The binder in this series covers a mostly helical surface of its target, where exposed hydrophobic side chains lie among polar and charged ones, with a loop alongside. The target is a coenzyme Q-binding protein COQ10 START domain-containing protein from Cyanophyceae, and the binder is an antibody Fv.

Target sequence: MSEWLEHTVQVEVEQPIDRVWQLWADVEQLPNWMNWITSVQVLENQPELSRWTLSTAGLQFSWKSKITKQIPNQIIQWESIDGLPNRGAIRFYDRATSTIVKMTISYAVPELLARVMNTPFVGRFVESTIQADLDRFRDYAMR

Starting design: VH: EVTLKESGPALVKPTQTLTLTCTFSGFSLDKGGVAVGWIRQPPGKALEWLANITPDDLKHYNPSLKNRLTISKDTSKNQVVLTMTNMDPVDTATYYCARLRPFDIDVWGQGTMVTVSS VL: DIQMTQSPSSLSASVGDRVTITCLASEDIIIGLAWYQQKPGKAPKLLIYAASNLQSGVPSRFSGSGSGTDYTLTISSLQPEDFATYYCQQFYDTTLTFGGGTKVEIK

Co-folded model of the target and the binder:
Amino acid sequence: MSEWLEHTVQVEVEQPIDRVWQLWADVEQLPNWMNWITSVQVLENQPELSRWTLSTAGLQFSWKSKITKQIPNQIIQWESIDGLPNRGAIRFYDRATSTIVKMTISYAVPELLARVMNTPFVGRFVESTIQADLDRFRDYAMR
Amino acid sequence: EVTLKESGPALVKPTQTLTLTCTFSGFSLDKGGVAVGWIRQPPGKALEWLANITPDDLKHYNPSLKNRLTISKDTSKNQVVLTMTNMDPVDTATYYCARLRPFDIDVWGQGTMVTVSS
Amino acid sequence: DIQMTQSPSSLSASVGDRVTITCLASEDIIIGLAWYQQKPGKAPKLLIYAASNLQSGVPSRFSGSGSGTDYTLTISSLQPEDFATYYCQQFYDTTLTFGGGTKVEIK
């Protein structure tokens, strides 16, 4: 039996929203700041589909994702269509000279693992790890 | 190979501030999935957790000691620093730094003995 | 804070004996428990994580079990290198706590 977990993290980046959008809209570049994502490959002639590979703790996972919404400077939304069940959204908020990037990630895991991941220690640790990747984006974007 | 090594004074006088540095290699604290923490062990006594710090600077402290402890990191030097104020002879212990994962502490430093006496 | 009560505090055993050490949590920790081995003058070494998972490189004579509040470390056939002190630790709460330790001595 599986249960869905959800995490929301955000960062403020001192860059114009057009620049921030362009970095995220090119999903094949995500591994440049998302340490746990090994690769993203957009399928030839199907720009809404991509193959994702994740590595963590010596394990490797792969799935196909479909972009379900993509509105420039506003949102990129996806869901998996095979492999590891997951979905999410990246939202962009314009603050004139800076941009807020807010990322929500959801995924399904076995019920016992979900209970453990919802404990105070493990849950905060997992969210902190996801936040670290988003903080790395802020540094990457300032280059 | 992942290693951690503690450094700092072996002797501290009562009321002084102890500063310990953990220098680690074989992993980076600017990447997710791990944290670095401090544990101490008085001679012949049980292990006691002190504090830990994550890549995004999330800090947790032992509540009985939190007003005396400060933990910080320098990711570029692969270092984590623990500061403990108002040392007392009861704080005499071996101090370990260690790598934390979500479900365990998988790698420990060798430990450094800190004696608090006049 | 979650209290971890470890028993026995010490035991004497012979090579080849089956050894069982227990750890009792003051509340449900949902398998958020690890076991460590510590030899005199050395840092602790991870044996078991998430209650029952054997760390890489740890001999299969070590096993962990339990759920809820009651957890057990078992050494199926004690070897000379297993005489040490053993600690449990919970990873449920952000305040991490250890058991008081169990010293396994030569009989």

Every structure and every effect on binding described here is computed, not measured. Binder residues are marked HC for the heavy chain or LC for the light chain, and unmarked residues belong to the target. Numbering is sequential along each chain. Each variant is ranked against the baseline, the best design so far.

Would one expect HC D56N to bind less well than the starting design? No, comparable binding is expected. In CDR-H2, both aspartate and asparagine hydrogen-bond to target S128 and rest against S128 and A132. The contact with Q131 goes, as do those of HC T54 with F125 and HC F103 with V122. The negative charge seems dispensable in this setting, but removing it gains nothing, so HC D56 stays.

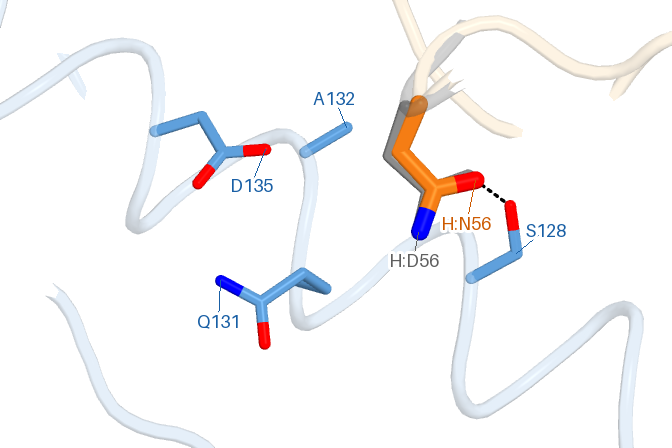
HC D56N beside target S128, Q131, A132 and D135, with the old side chain in gray, the new one in orange and target residues in blue. In every panel, a dashed line is a polar contact in that particular model; a bond that most other predictions lack is treated as absent in the text.

Does LC G32L weaken or strengthen binding? It strengthens predicted binding. The glycine in CDR-L1 makes no consistent contact, whereas leucine reaches target V116, T119 and V122. Covering this largely nonpolar patch probably outweighs the contacts lost between HC T54 and F125 and between LC I31 and L112. This variant becomes the baseline.

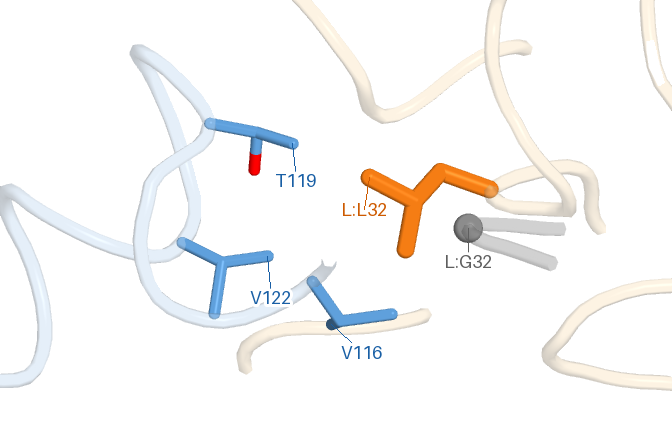
LC G32L with target V116, T119 and V122.

Could LC F91V cost the binder some of its grip? No, the modelled grip stays much as before. Valine touches target F121 from CDR-L3, as phenylalanine does, and HC L100 now meets F121 too. An aromatic ring appears unnecessary here. The baseline is unchanged.

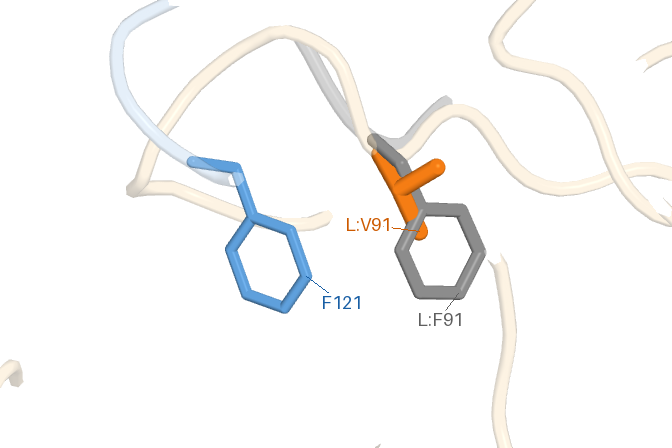
LC F91V with target F121.

What's the verdict on LC F91I? Neutral, with predicted binding about the same. Isoleucine also preserves the contact with target F121, again joined by HC L100. The position seems to accept hydrophobic side chains of several sizes, and LC F91 is retained.

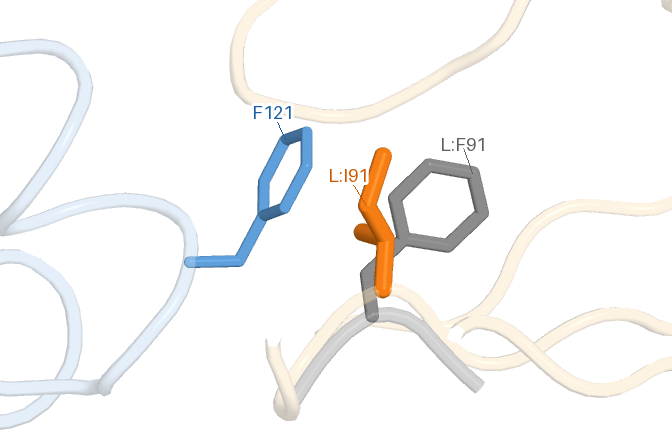
LC F91I with target F121.

Can we tell whether LC L32N improves or worsens binding? It is predicted to worsen it greatly. Leucine sits against target V116, T119 and V122, while asparagine only grazes them. The two are similar in size, so the likely problem is a polar amide that gives up water without finding good partners on this patch. LC L32 stays.

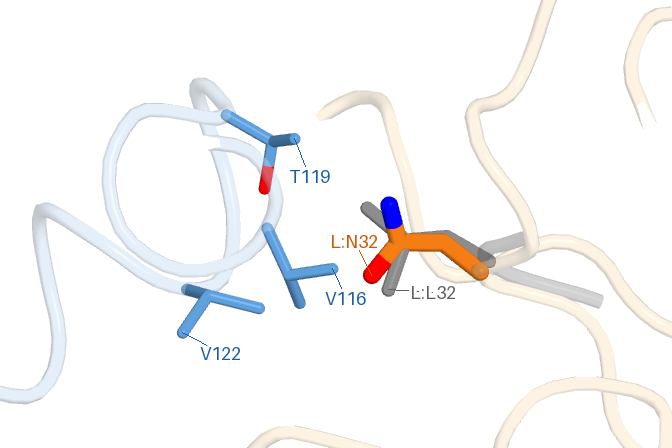
LC L32N with target V116, T119 and V122.

Is HC T54L an improvement or a regression over the baseline? A large improvement in computed binding. Threonine in CDR-H2 offers a hydrogen bond to target S128, which leucine trades for packing against F121, R124, F125 and S128. Next door, HC P55 settles onto S128 and T129, and HC D56 gains a backbone hydrogen bond to S128, although HC G33 loses its own to T129. Burying the aromatic rings and the nonpolar stem of the arginine plausibly more than repays the lost bonds. The substitution is carried forward.

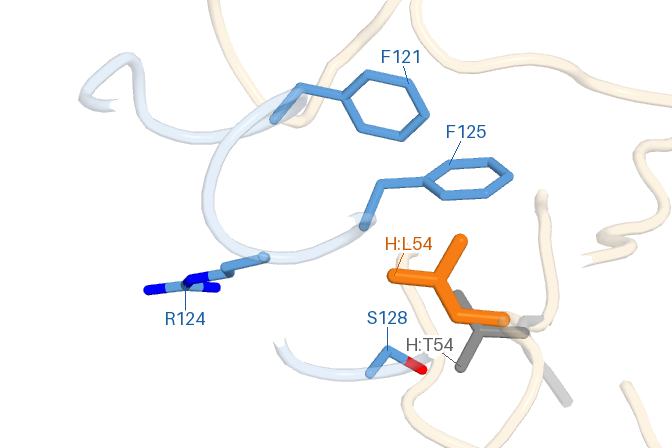
HC T54L with target F121, R124, F125 and S128.

Would one expect HC G33T to bind less well than this baseline? No, similar binding is expected. Glycine in CDR-H1 only brushes target F125 and T129, and threonine makes firmer contact with T129. That addition is apparently too little to matter, and it is not kept.

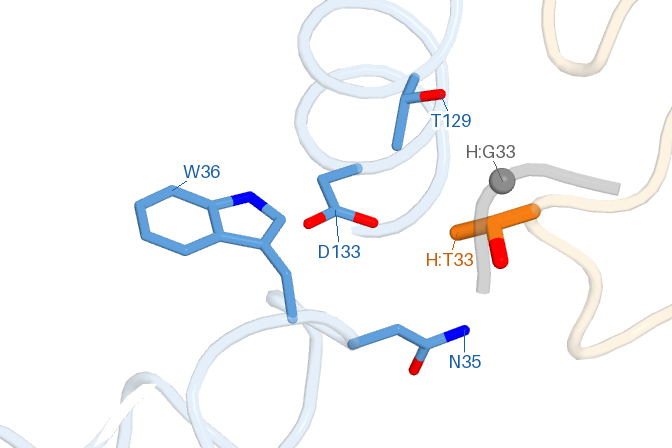
HC G33T with target N35, W36, T129 and D133.

Does HC L54D weaken or strengthen binding? It sharply weakens predicted binding. Aspartate forms a salt bridge with target R124, and HC H60 also meets that arginine, but leucine's packing across F121, R124, F125 and S128 disappears. So do the HC P55 contacts with S128 and T129 and the HC D56 backbone bond to S128. A charge pair seems a poor substitute for covering this surface, and the baseline keeps HC L54.

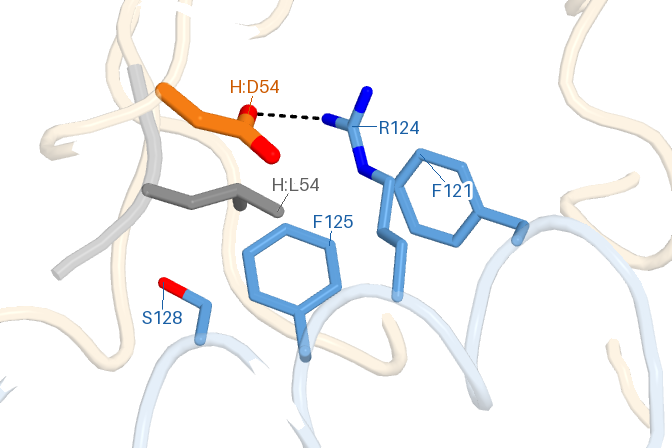
HC L54D with target F121, R124, F125 and S128.

Could HC G33H cost the binder some of its grip? No, the modelled grip tightens. Where glycine hardly reaches the target, histidine lies against N35, W36, T129 and D133, and hydrogen-bonds to D133 and the backbone of T129. Its ring probably suits this mixed site between loop and helix because it offers both a flat packing surface and polar nitrogens. HC H33 joins the baseline.

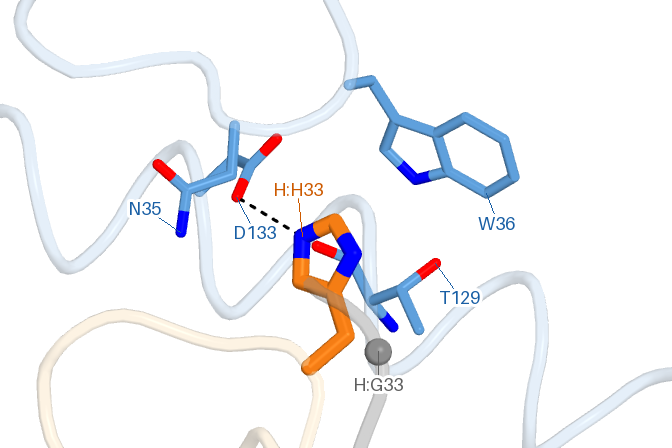
HC G33H with target N35, W36, T129 and D133.

What's the verdict on HC H33L? Unfavourable, with weaker predicted binding. Leucine contacts target F125 and T129, giving up histidine's hydrogen bonds and its reach to N35, W36 and D133. Nearby, HC D30 gains a salt bridge to R136 and a backbone bond to N35, while HC K31 swaps its backbone bond to N35 for packing. LC T94 also loses P120. Hydrophobic bulk apparently cannot replace histidine's polar fit, even with these adjustments, so HC H33 remains.

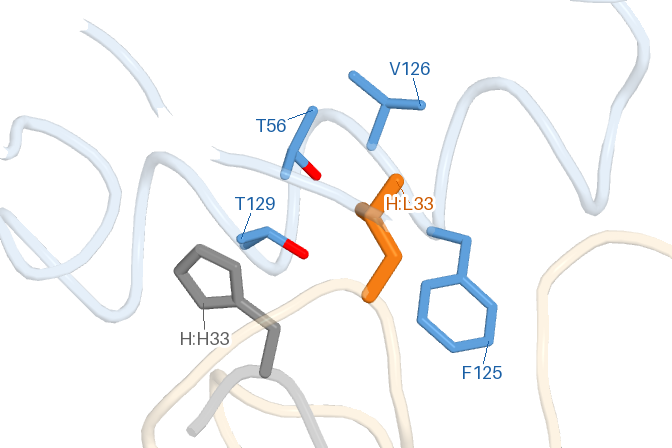
HC H33L with target T56, F125, V126 and T129, the old binder laid onto the new pose.

Does HC L100I improve or worsen binding? Neither; the prediction looks neutral. Leucine in CDR-H3 skims target F121 and F125, and isoleucine sits more firmly on F121. Meanwhile, HC L54 loses F125 and HC H33 loses its bond to the T129 backbone. These shifts may cancel or simply be minor. The baseline stands.

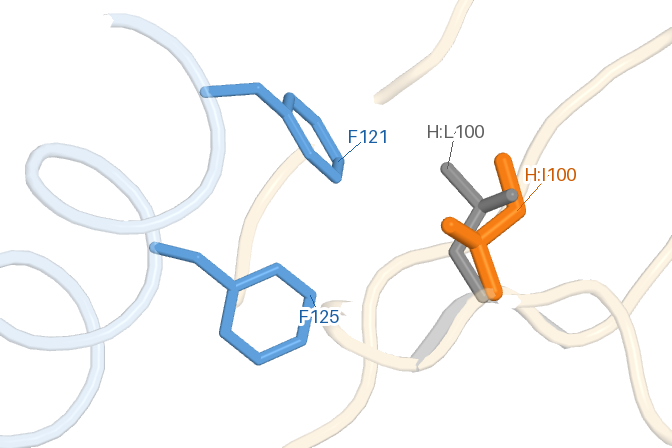
HC L100I with target F121 and F125.

Is LC Y92H an improvement or a regression? Neither; it is predicted to perform on par. In CDR-L3, histidine keeps tyrosine's contact with target T119 and its backbone-to-backbone hydrogen bond with F121, but lets go of P120. Elsewhere, LC I30 picks up V116 and HC H33 loses its bond to the T129 backbone. The preserved main-chain bond may explain the tolerance. LC Y92 is retained.

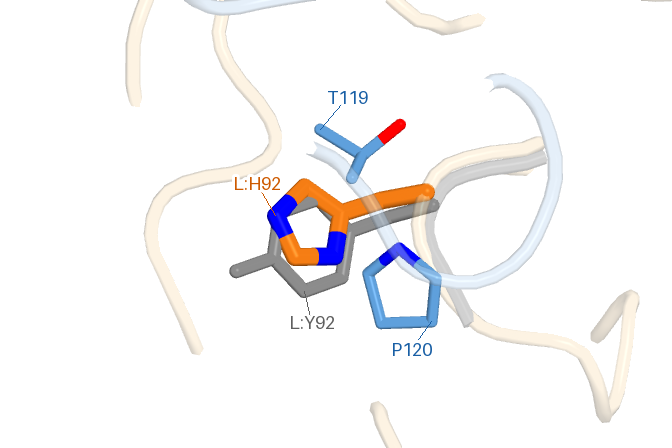
LC Y92H with target T119 and P120.

Is the HC D30S variant expected to bind less well than the baseline? No, comparable binding is predicted. This CDR-H1 residue hydrogen-bonds to target R136 through its backbone, which serine does as well, so the side chain probably contributes little. HC L100 also gains contact with F121. The baseline does not change.

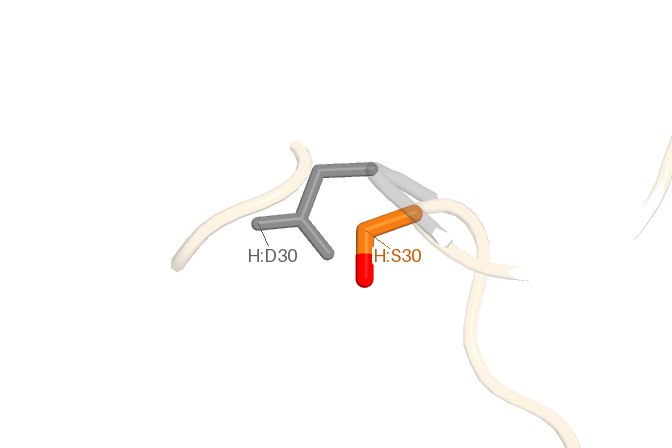
HC D30S, with no target residue close enough to be drawn.

Does HC H33E weaken or strengthen binding? It weakens computed binding. Glutamate makes only glancing contact with target N35 and T129, and histidine's packing and hydrogen bonds are gone. Repulsion from the acidic D133 is a plausible contributor. A new contact between HC L100 and F121 does not make up the difference, and histidine stays.

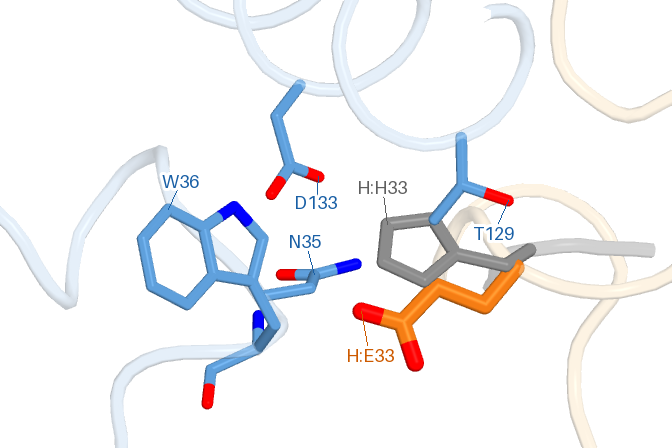
HC H33E with target N35, W36, T129 and D133.

Could LC Y92W cost the binder some of its grip? No, the predicted grip holds steady. Like tyrosine, tryptophan lies against target T119 and P120 and keeps the main-chain bond with F121. The larger ring finds no new partner and is not adopted.

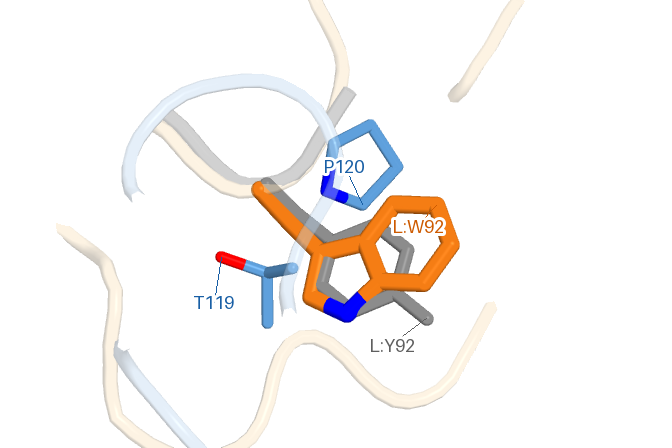
LC Y92W with target T119 and P120.

The top-ranked design combines LC G32L, HC T54L and HC G33H. It is predicted to bind far better than the start, and its interface is modelled with confidence.

Final design: VH: EVTLKESGPALVKPTQTLTLTCTFSGFSLDKGHVAVGWIRQPPGKALEWLANILPDDLKHYNPSLKNRLTISKDTSKNQVVLTMTNMDPVDTATYYCARLRPFDIDVWGQGTMVTVSS VL: DIQMTQSPSSLSASVGDRVTITCLASEDIIILLAWYQQKPGKAPKLLIYAASNLQSGVPSRFSGSGSGTDYTLTISSLQPEDFATYYCQQFYDTTLTFGGGTKVEIK

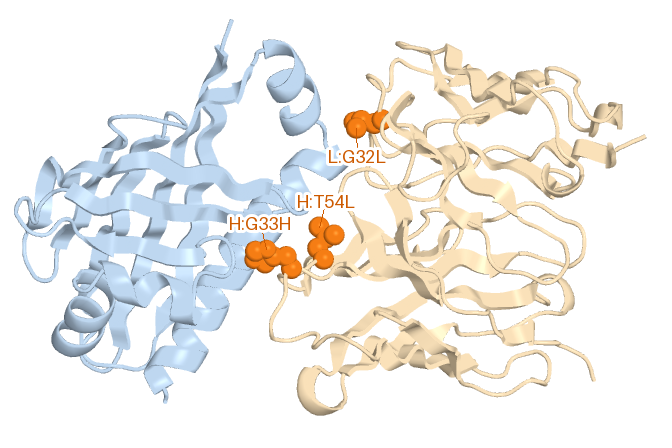
The whole final complex, with the target in pale blue, the binder in pale orange and side chains that differ from the start as orange spheres.

So what does this target want from a binder? The predictions favor a hydrophobic side chain such as leucine at LC 32, against target V116, T119 and V122, and another at HC 54, across F121, R124, F125 and S128. At HC 33 they favor histidine, which reaches N35 and W36 while hydrogen-bonding to D133. Its bond to the T129 backbone looks less important, since some variants lose it at no evident cost.

Around those positions, HC P102 and HC F103 help cover the hydrophobic surface and LC L96 meets F121, though none is varied here. There is room for choice at LC 91, where phenylalanine, valine and isoleucine rank alike, and at LC 92, where different aromatic rings preserve the backbone bond. The modest substitutions at HC 30, HC 56 and HC 100 are likewise neutral.

The predictions argue most strongly against asparagine at LC 32 and aspartate at HC 54, even though the latter makes a salt bridge, and they also disfavor replacing HC H33 with leucine or glutamate. They favor a binder that covers the target's nonpolar patches with nonpolar side chains and brings a ring that can both pack and hydrogen-bond to the site where helix meets loop.